Minibinder mutations against a Kitasatospora carboxymuconolactone decarboxylase family protein

A glycine, the second of two in a row, marks a loop where this binding site offers little but backbone. The target is a carboxymuconolactone decarboxylase family protein from Kitasatospora, and the helices flanking that loop mix nonpolar and charged residues. The binder is a helical minibinder of 74 residues. All structures and binding changes here come from a computational model, and none is measured.

Target sequence: MSTPPTAEDRLARGLAEMARITGGHTPHLDAVDGIAPDLARYAAEFAFGDIYARGGLTTPERQLITLGVLAALGDAEPQLAAHVRAAFTVGLTVEQVVEAVMHIVPFAGFPRALNAMTVVERVVAEQREQQGTAPVPPGPGGERATTGS

Starting binder: MMTPAEREARRRRIIRRIIKVAIGPFNSEESARRVIRALEELLREAENPADRRGARALLDHARRKLRNSPSSFA

The two are predicted to dock like this:
Amino acid sequence: MSTPPTAEDRLARGLAEMARITGGHTPHLDAVDGIAPDLARYAAEFAFGDIYARGGLTTPERQLITLGVLAALGDAEPQLAAHVRAAFTVGLTVEQVVEAVMHIVPFAGFPRALNAMTVVERVVAEQREQQGTAPVPPGPGGERATTGS
Amino acid sequence: MMTPAEREARRRRIIRRIIKVAIGPFNSEESARRVIRALEELLREAENPADRRGARALLDHARRKLRNSPSSFA
Repeated sequence: MSTPPTAEDRLARGLAEMARITGGHTPHLDAVDGIAPDLARYAAEFAFGDIYARGGLTTPERQLITLGVLAALGDAEPQLAAHVRAAFTVGLTVEQVVEAVMHIVPFAGFPRALNAMTVVERVVAEQREQQGTAPVPPGPGGERATTGS
Repeated sequence: MMTPAEREARRRRIIRRIIKVAIGPFNSEESARRVIRALEELLREAENPADRRGARALLDHARRKLRNSPSSFA
């Protein structure tokens, strides 16, 4: 039988889960760490170490819920952007992320969904640029190969 | 040598540094290498087993991302 986890194990588990789920990119926490260092610790211990680590749902399922909540709340665009990236990290597709945000419309309305979808579009566009150079469209009447660089 | 209060304060500083690495920039090969170096240093300093497990988990994650290609940072 395994030893029950300790309070110290919450942080270690949370750091591992946070890195796995966010890909190690949480600029919204970093931005405030100088004046509120405990927010990052609580996020690691509680959000990732306790809640995300529960066995009742898979990590991708938890990300879909997180996206819906953040999209519906509004005024949390840095957190929403981070969790859109996290959704891709844990294997959700762009189509699934779009569906999660679409699902909030009957509950939170079009303005919240449109604002959230704009964040999704921005993250997707940034991710494609980081993975390669955007192709240059061919000119009219020609087939010119575009090269990335 | 060190008092219990001094040991606790030292441990809190190490934990803070581990957390700061975990939340900091990690969006390029360059930042991943900085994260790896920082965590290697922290593992040399950290004595508490749970703190070491957290730093090790982050280090393993960063090493995997670096091995898997630049696209893993997208």

Each mutant is made from the running best, initially the starting binder, and compared with it. Mutated residues always belong to the binder.

1. Glycine 54, in helix 3, lightly brushes the target's Ala12 and Leu15. If the glycine 54 to phenylalanine mutant were built, would it be expected to beat the running best? Probably not; it is predicted to fall short. The model cannot place it reliably, but a ring plausibly lacks room so close to the target helix.

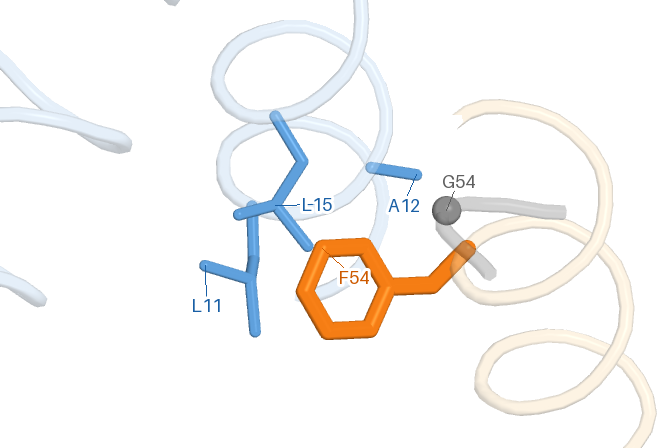
Glycine 54 (gray) to phenylalanine (orange), overlaid on the earlier pose, with target Leu11, Ala12 and Leu15 in blue. Each close-up shows one of several predicted models, with close polar atoms joined by dashes; the discussion ignores those that don't recur across predictions.

2. Phenylalanine 26, in a loop, rests against the target's Gly23 and Gly24. Is predicted binding preserved, improved or reduced following phenylalanine 26 to alanine? Reduced. The new contacts are uncertain, though a methyl group is probably too short to cover the glycine backbone.

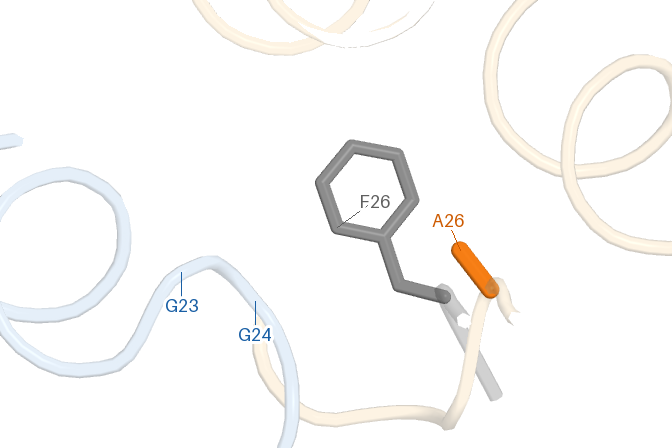
Phenylalanine 26 to alanine, overlaid on the earlier pose, with target Gly23 and Gly24.

3. Lysine 20, in helix 1, forms a salt bridge with the target's Asp33. Does lysine 20 to alanine reduce computed binding? Yes, it does. No dependable pose emerges, but alanine cannot pair with an acid, which likely explains the loss.

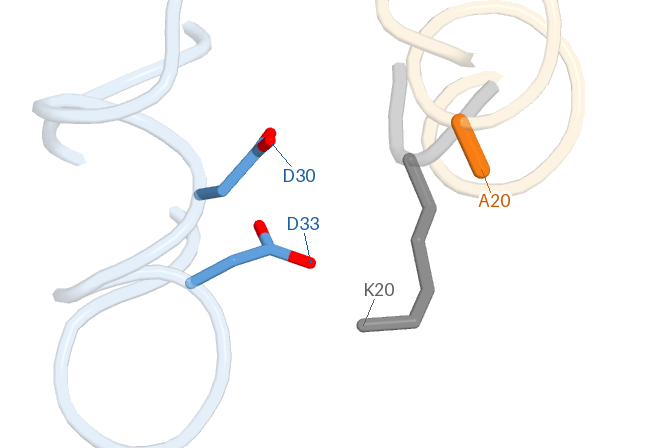
Lysine 20 to alanine, with target Asp30 and Asp33.

4. Lysine 65, in helix 3, hydrogen bonds to the backbone of the target's Gly23. Would the binder bind better or worse after lysine 65 to histidine? Worse, the model predicts. Its placement is unsettled, and the shorter, stiffer histidine may fail to reach that backbone.

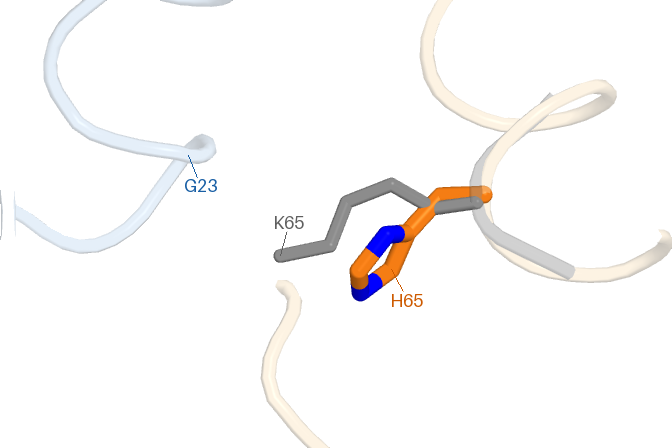
Lysine 65 to histidine, overlaid on the earlier pose, with target Gly23.

5. Asparagine 48, in a loop, grazes the target's Glu8. Which word fits predicted binding after asparagine 48 to aspartate, stronger or weaker? Weaker. Without a trustworthy structure, repulsion between the two acids is only a reasonable guess.

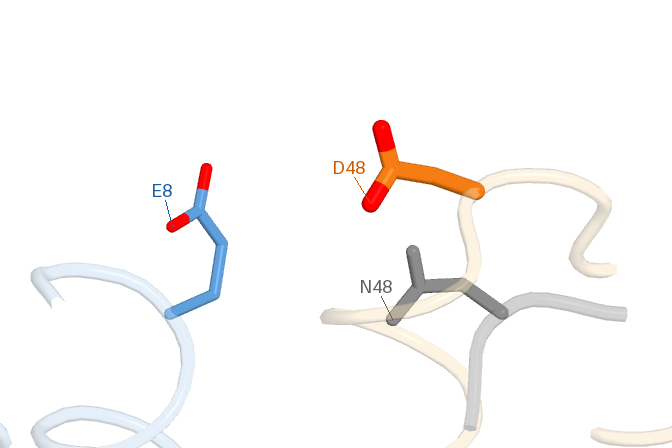
Asparagine 48 to aspartate, with target Glu8.

6. Isoleucine 23, in helix 1, nestles among the target's Leu29, Asp30, Asp33 and Ala40 and makes a backbone hydrogen bond to its Thr26. How does isoleucine 23 to glycine alter the modelled interaction? It diminishes it. The binding geometry is left in doubt; glycine presumably empties a well-filled space and may loosen the helix.

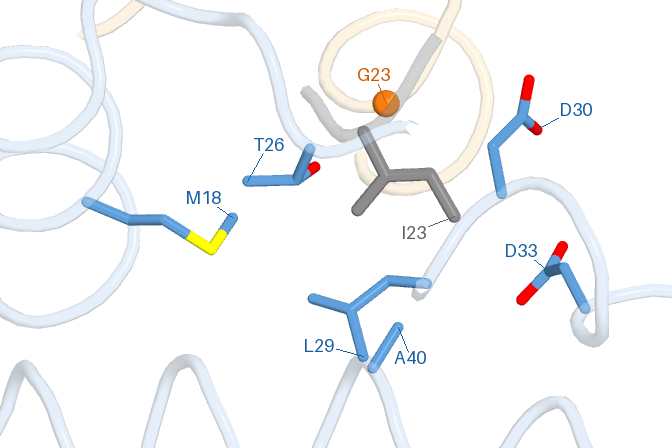
Isoleucine 23 to glycine, overlaid on the earlier pose, with target Thr26, Leu29, Asp30, Asp33 and Ala40.

7. Alanine 22, in helix 1, lies just within reach of the target's Leu15, Met18, Gly24 and Thr26. Would an alanine 22 to aspartate mutant outdo the running best? Probably not; its computed binding falls short. The model settles on no clear arrangement, perhaps because these partly nonpolar surroundings accommodate a charge poorly.

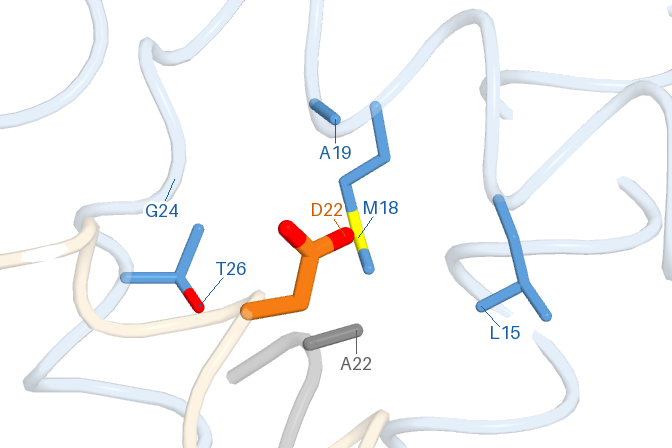
Alanine 22 to aspartate, overlaid on the earlier pose, with target Leu15, Met18, Gly24 and Thr26.

8. Isoleucine 23 contacts the target's Thr26, Leu29, Asp30, Asp33 and Ala40. Does isoleucine 23 to threonine preserve, improve or reduce expected binding? It reduces it. The contacts cannot be read with confidence. Threonine keeps the branched shape, so the likely deficit is nonpolar bulk.

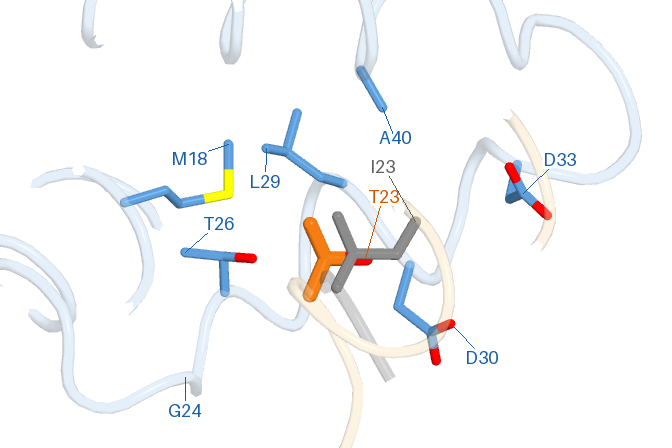
Isoleucine 23 to threonine, with target Thr26, Leu29, Asp30, Asp33 and Ala40.

9. Alanine 22 makes only glancing contact with the target's Leu15, Met18, Gly24 and Thr26. Does alanine 22 to serine reduce predicted binding? Yes, it does, and the pose is uncertain. Together with the aspartate result, this suggests that polarity is unwelcome here, or that alanine's preference for helices matters.

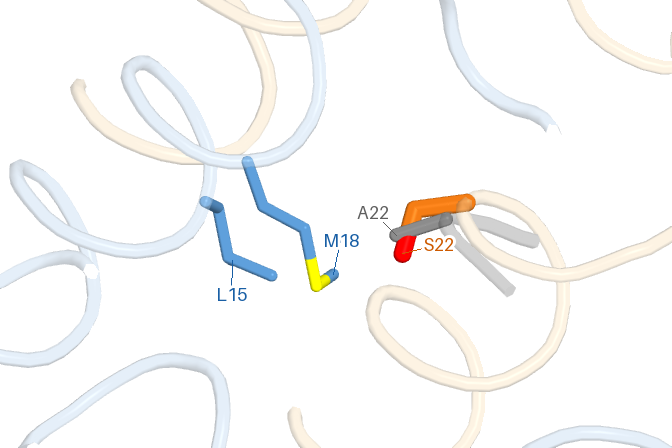
Alanine 22 to serine, overlaid on the earlier pose, with target Leu15 and Met18.

10. Glycine 54 sits close to the target's Ala12 and Leu15. Is the binder expected to bind better or worse after glycine 54 to isoleucine? Worse, apparently. No reliable complex results. As with phenylalanine, a bulky side chain may hold the helices apart despite having nonpolar neighbours.

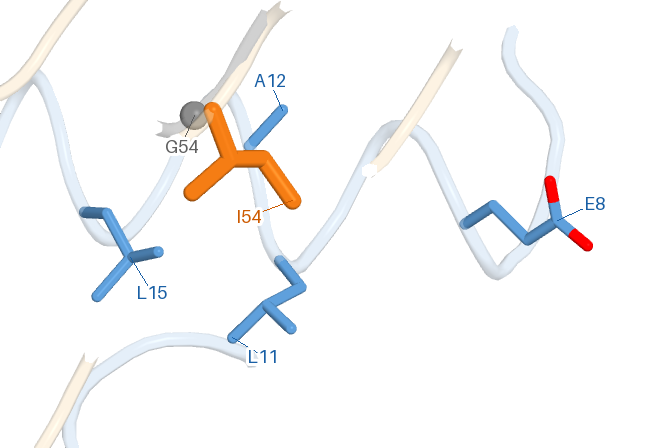
Glycine 54 to isoleucine, overlaid on the earlier pose, with target Glu8, Leu11, Ala12 and Leu15.

11. Arginine 11, in helix 1, forms a salt bridge with the target's Glu8. Is modelled binding stronger or weaker after arginine 11 to isoleucine? Weaker. The mutant's position is unclear, but losing a positive charge near that acid is a plausible cause.

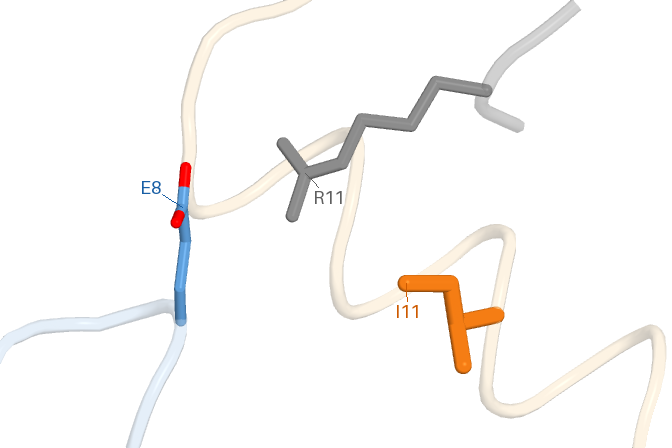
Arginine 11 to isoleucine, overlaid on the earlier pose, with target Glu8.

12. Arginine 12, in helix 1, has no lasting contact with the target. What does arginine 12 to glutamate do to the predicted interaction? It enhances it, and this mutant replaces the starting binder as the running best. Glu12 forms a salt bridge with the target's Arg41, while the binder's Arg16 switches its salt bridge from target Asp33 to Asp38. Reversing the charge probably turns repulsion from Arg41 into attraction.

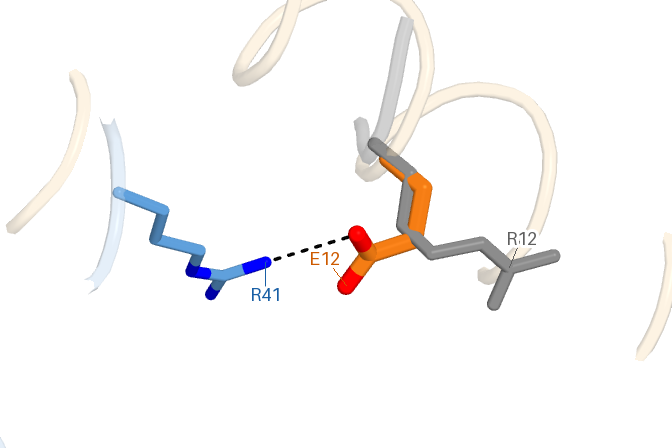
Arginine 12 to glutamate, with target Arg41.

13. Alanine 74, at the tip of the binder's tail, skims the target's Gln127 and Gln131. Would the alanine 74 to serine mutant beat the running best at binding? Probably not; they are predicted to be even, so alanine stays. Ser74 finds no consistent partner, and the binder's Phe26 loses contact with target Gly23. The last residue seems to contribute little.

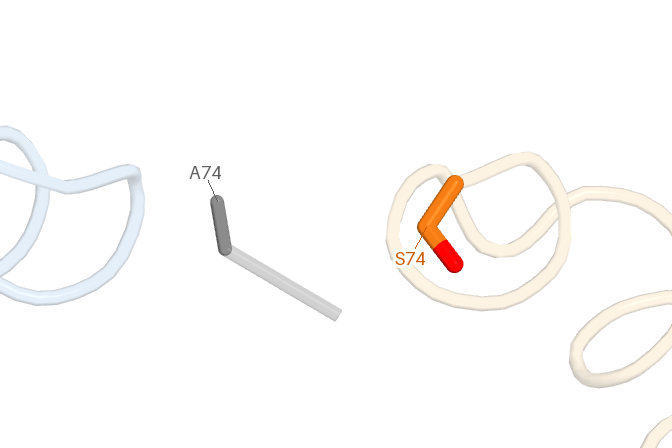
Alanine 74 to serine, with the old binder overlaid on the new pose and no target residue near enough to draw.

14. Phenylalanine 26 lies across the target's Gly23 and Gly24. Is computed binding preserved, improved or reduced following phenylalanine 26 to leucine? Improved, and the mutation joins Glu12 in the running best. Leu26 rests on target Gly24, and the binder's His61 now meets target Gly23. Given the alanine result, the position appears to need nonpolar bulk but no ring, and leucine may leave His61 more room.

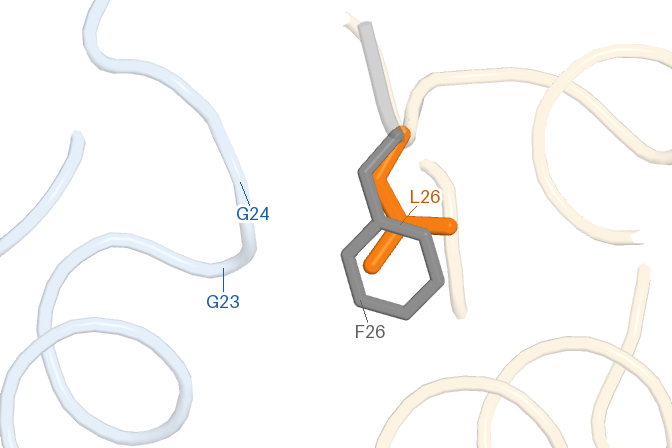
Phenylalanine 26 to leucine, with target Gly23 and Gly24.

15. Valine 35, in helix 2, makes no persistent contact with the target. Does valine 35 to arginine reduce predicted binding? No, it increases it, and the mutation is carried forward. Arg35 hydrogen bonds to the backbone of the target's Gly24. Its long side chain probably delivers a donor across a gap that valine cannot span.

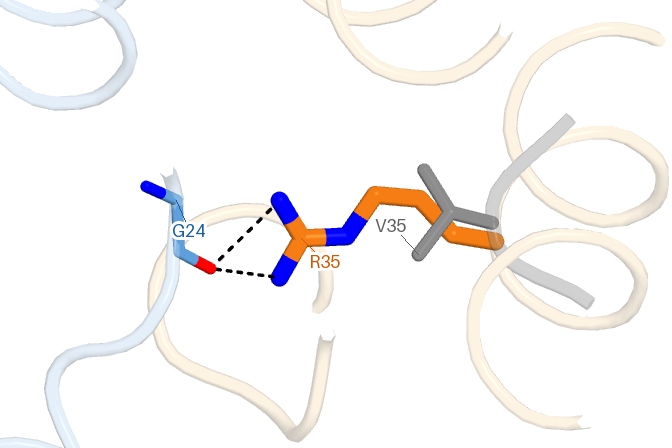
Valine 35 to arginine, with target Gly24.

16. In the updated running best, isoleucine 23 still meets the target's Thr26, Leu29, Asp30, Asp33 and Ala40. Would this binder bind better or worse after isoleucine 23 to threonine? Worse, according to the model. Thr23 keeps contact with Leu29 and Asp30 but loses Asp33, Ala40 and the backbone hydrogen bond to Thr26. The smaller, more polar side chain likely fills the space poorly, and a contact gained between binder Ile15 and target Leu11 does not appear to compensate.

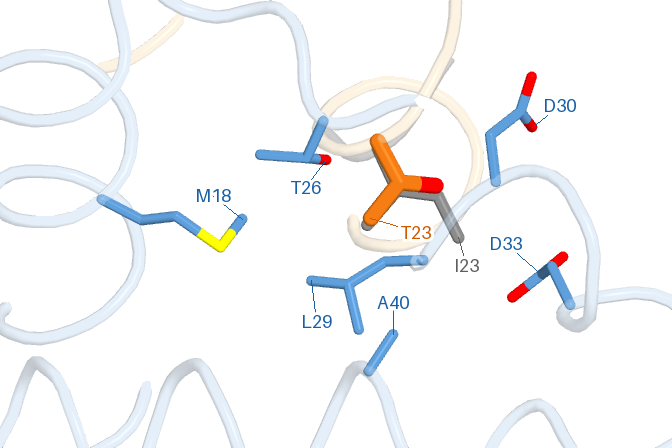
Isoleucine 23 to threonine, with target Met18, Thr26, Leu29, Asp30, Asp33 and Ala40.

17. Histidine 61, in helix 3, hydrogen bonds to the backbone of the target's Ala19 and leans against both that residue and target Gly23. Is expected binding stronger or weaker after histidine 61 to glutamine? Weaker, so histidine stays. Gln61 keeps the hydrogen bond and the packing at Ala19 but loses Gly23. The flat ring probably covers the loop in a way the flexible amide cannot.

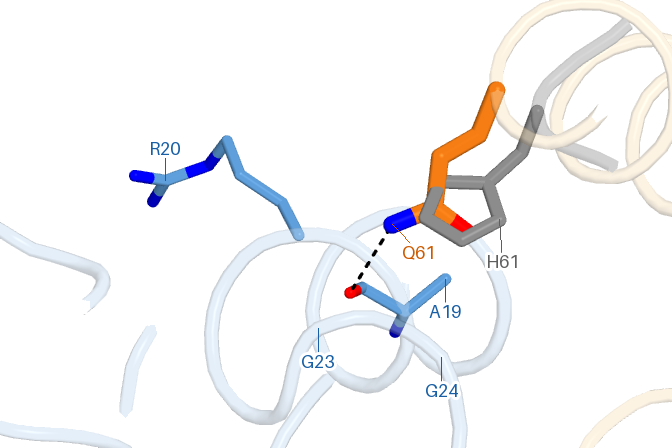
Histidine 61 to glutamine, with target Ala19, Arg20, Gly23 and Gly24.

The best design overall is mutant 15, which combines arginine 12 to glutamate, phenylalanine 26 to leucine and valine 35 to arginine. It is predicted to bind far better than the starting binder, and its interface is modelled with confidence.

Final binder: MMTPAEREARRERIIRRIIKVAIGPLNSEESARRRIRALEELLREAENPADRRGARALLDHARRKLRNSPSSFA

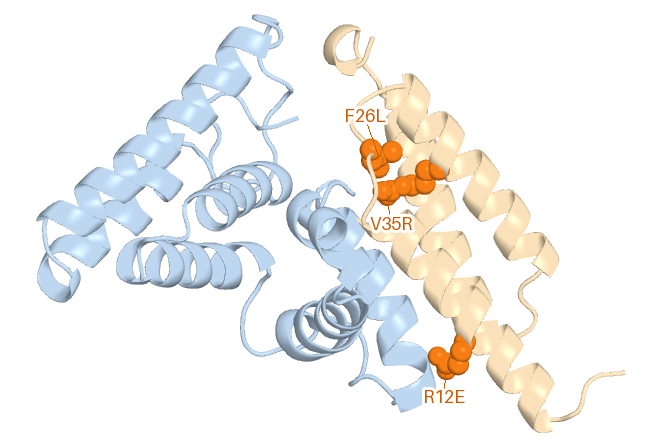
The whole final complex, with the target pale blue, the binder pale orange and the side chains that differ from the start as orange spheres.

Along binder helix 1, the predictions favor matched charges: an acid at position 12 for the target's Arg41, and bases at 16 and 20 for its Asp38, Asp30 and Asp33. Arginine is also preferred to isoleucine at 11, although its salt bridge is absent from the final interface. Nonpolar bulk sits alongside these charges, with binder Ile19 against target Leu11, Ala40 and Arg41, and binder Ile23 filling the space by target Leu29 and Ala40.

Around the target's glycine loop, the predictions favor covering the backbone and hydrogen bonding to it. The binder does this with leucine at 26, a histidine ring at 61 and long donors at 35 and 65. On helix 3, its Ala50, Ala57 and Leu58 lie against the target helix and its Arg53 pairs with target Asp9, though no mutant tests these positions.

The predictions disfavor bulky side chains at binder position 54, polar ones at 22, an acid at 48, and small replacements at 23 or 26.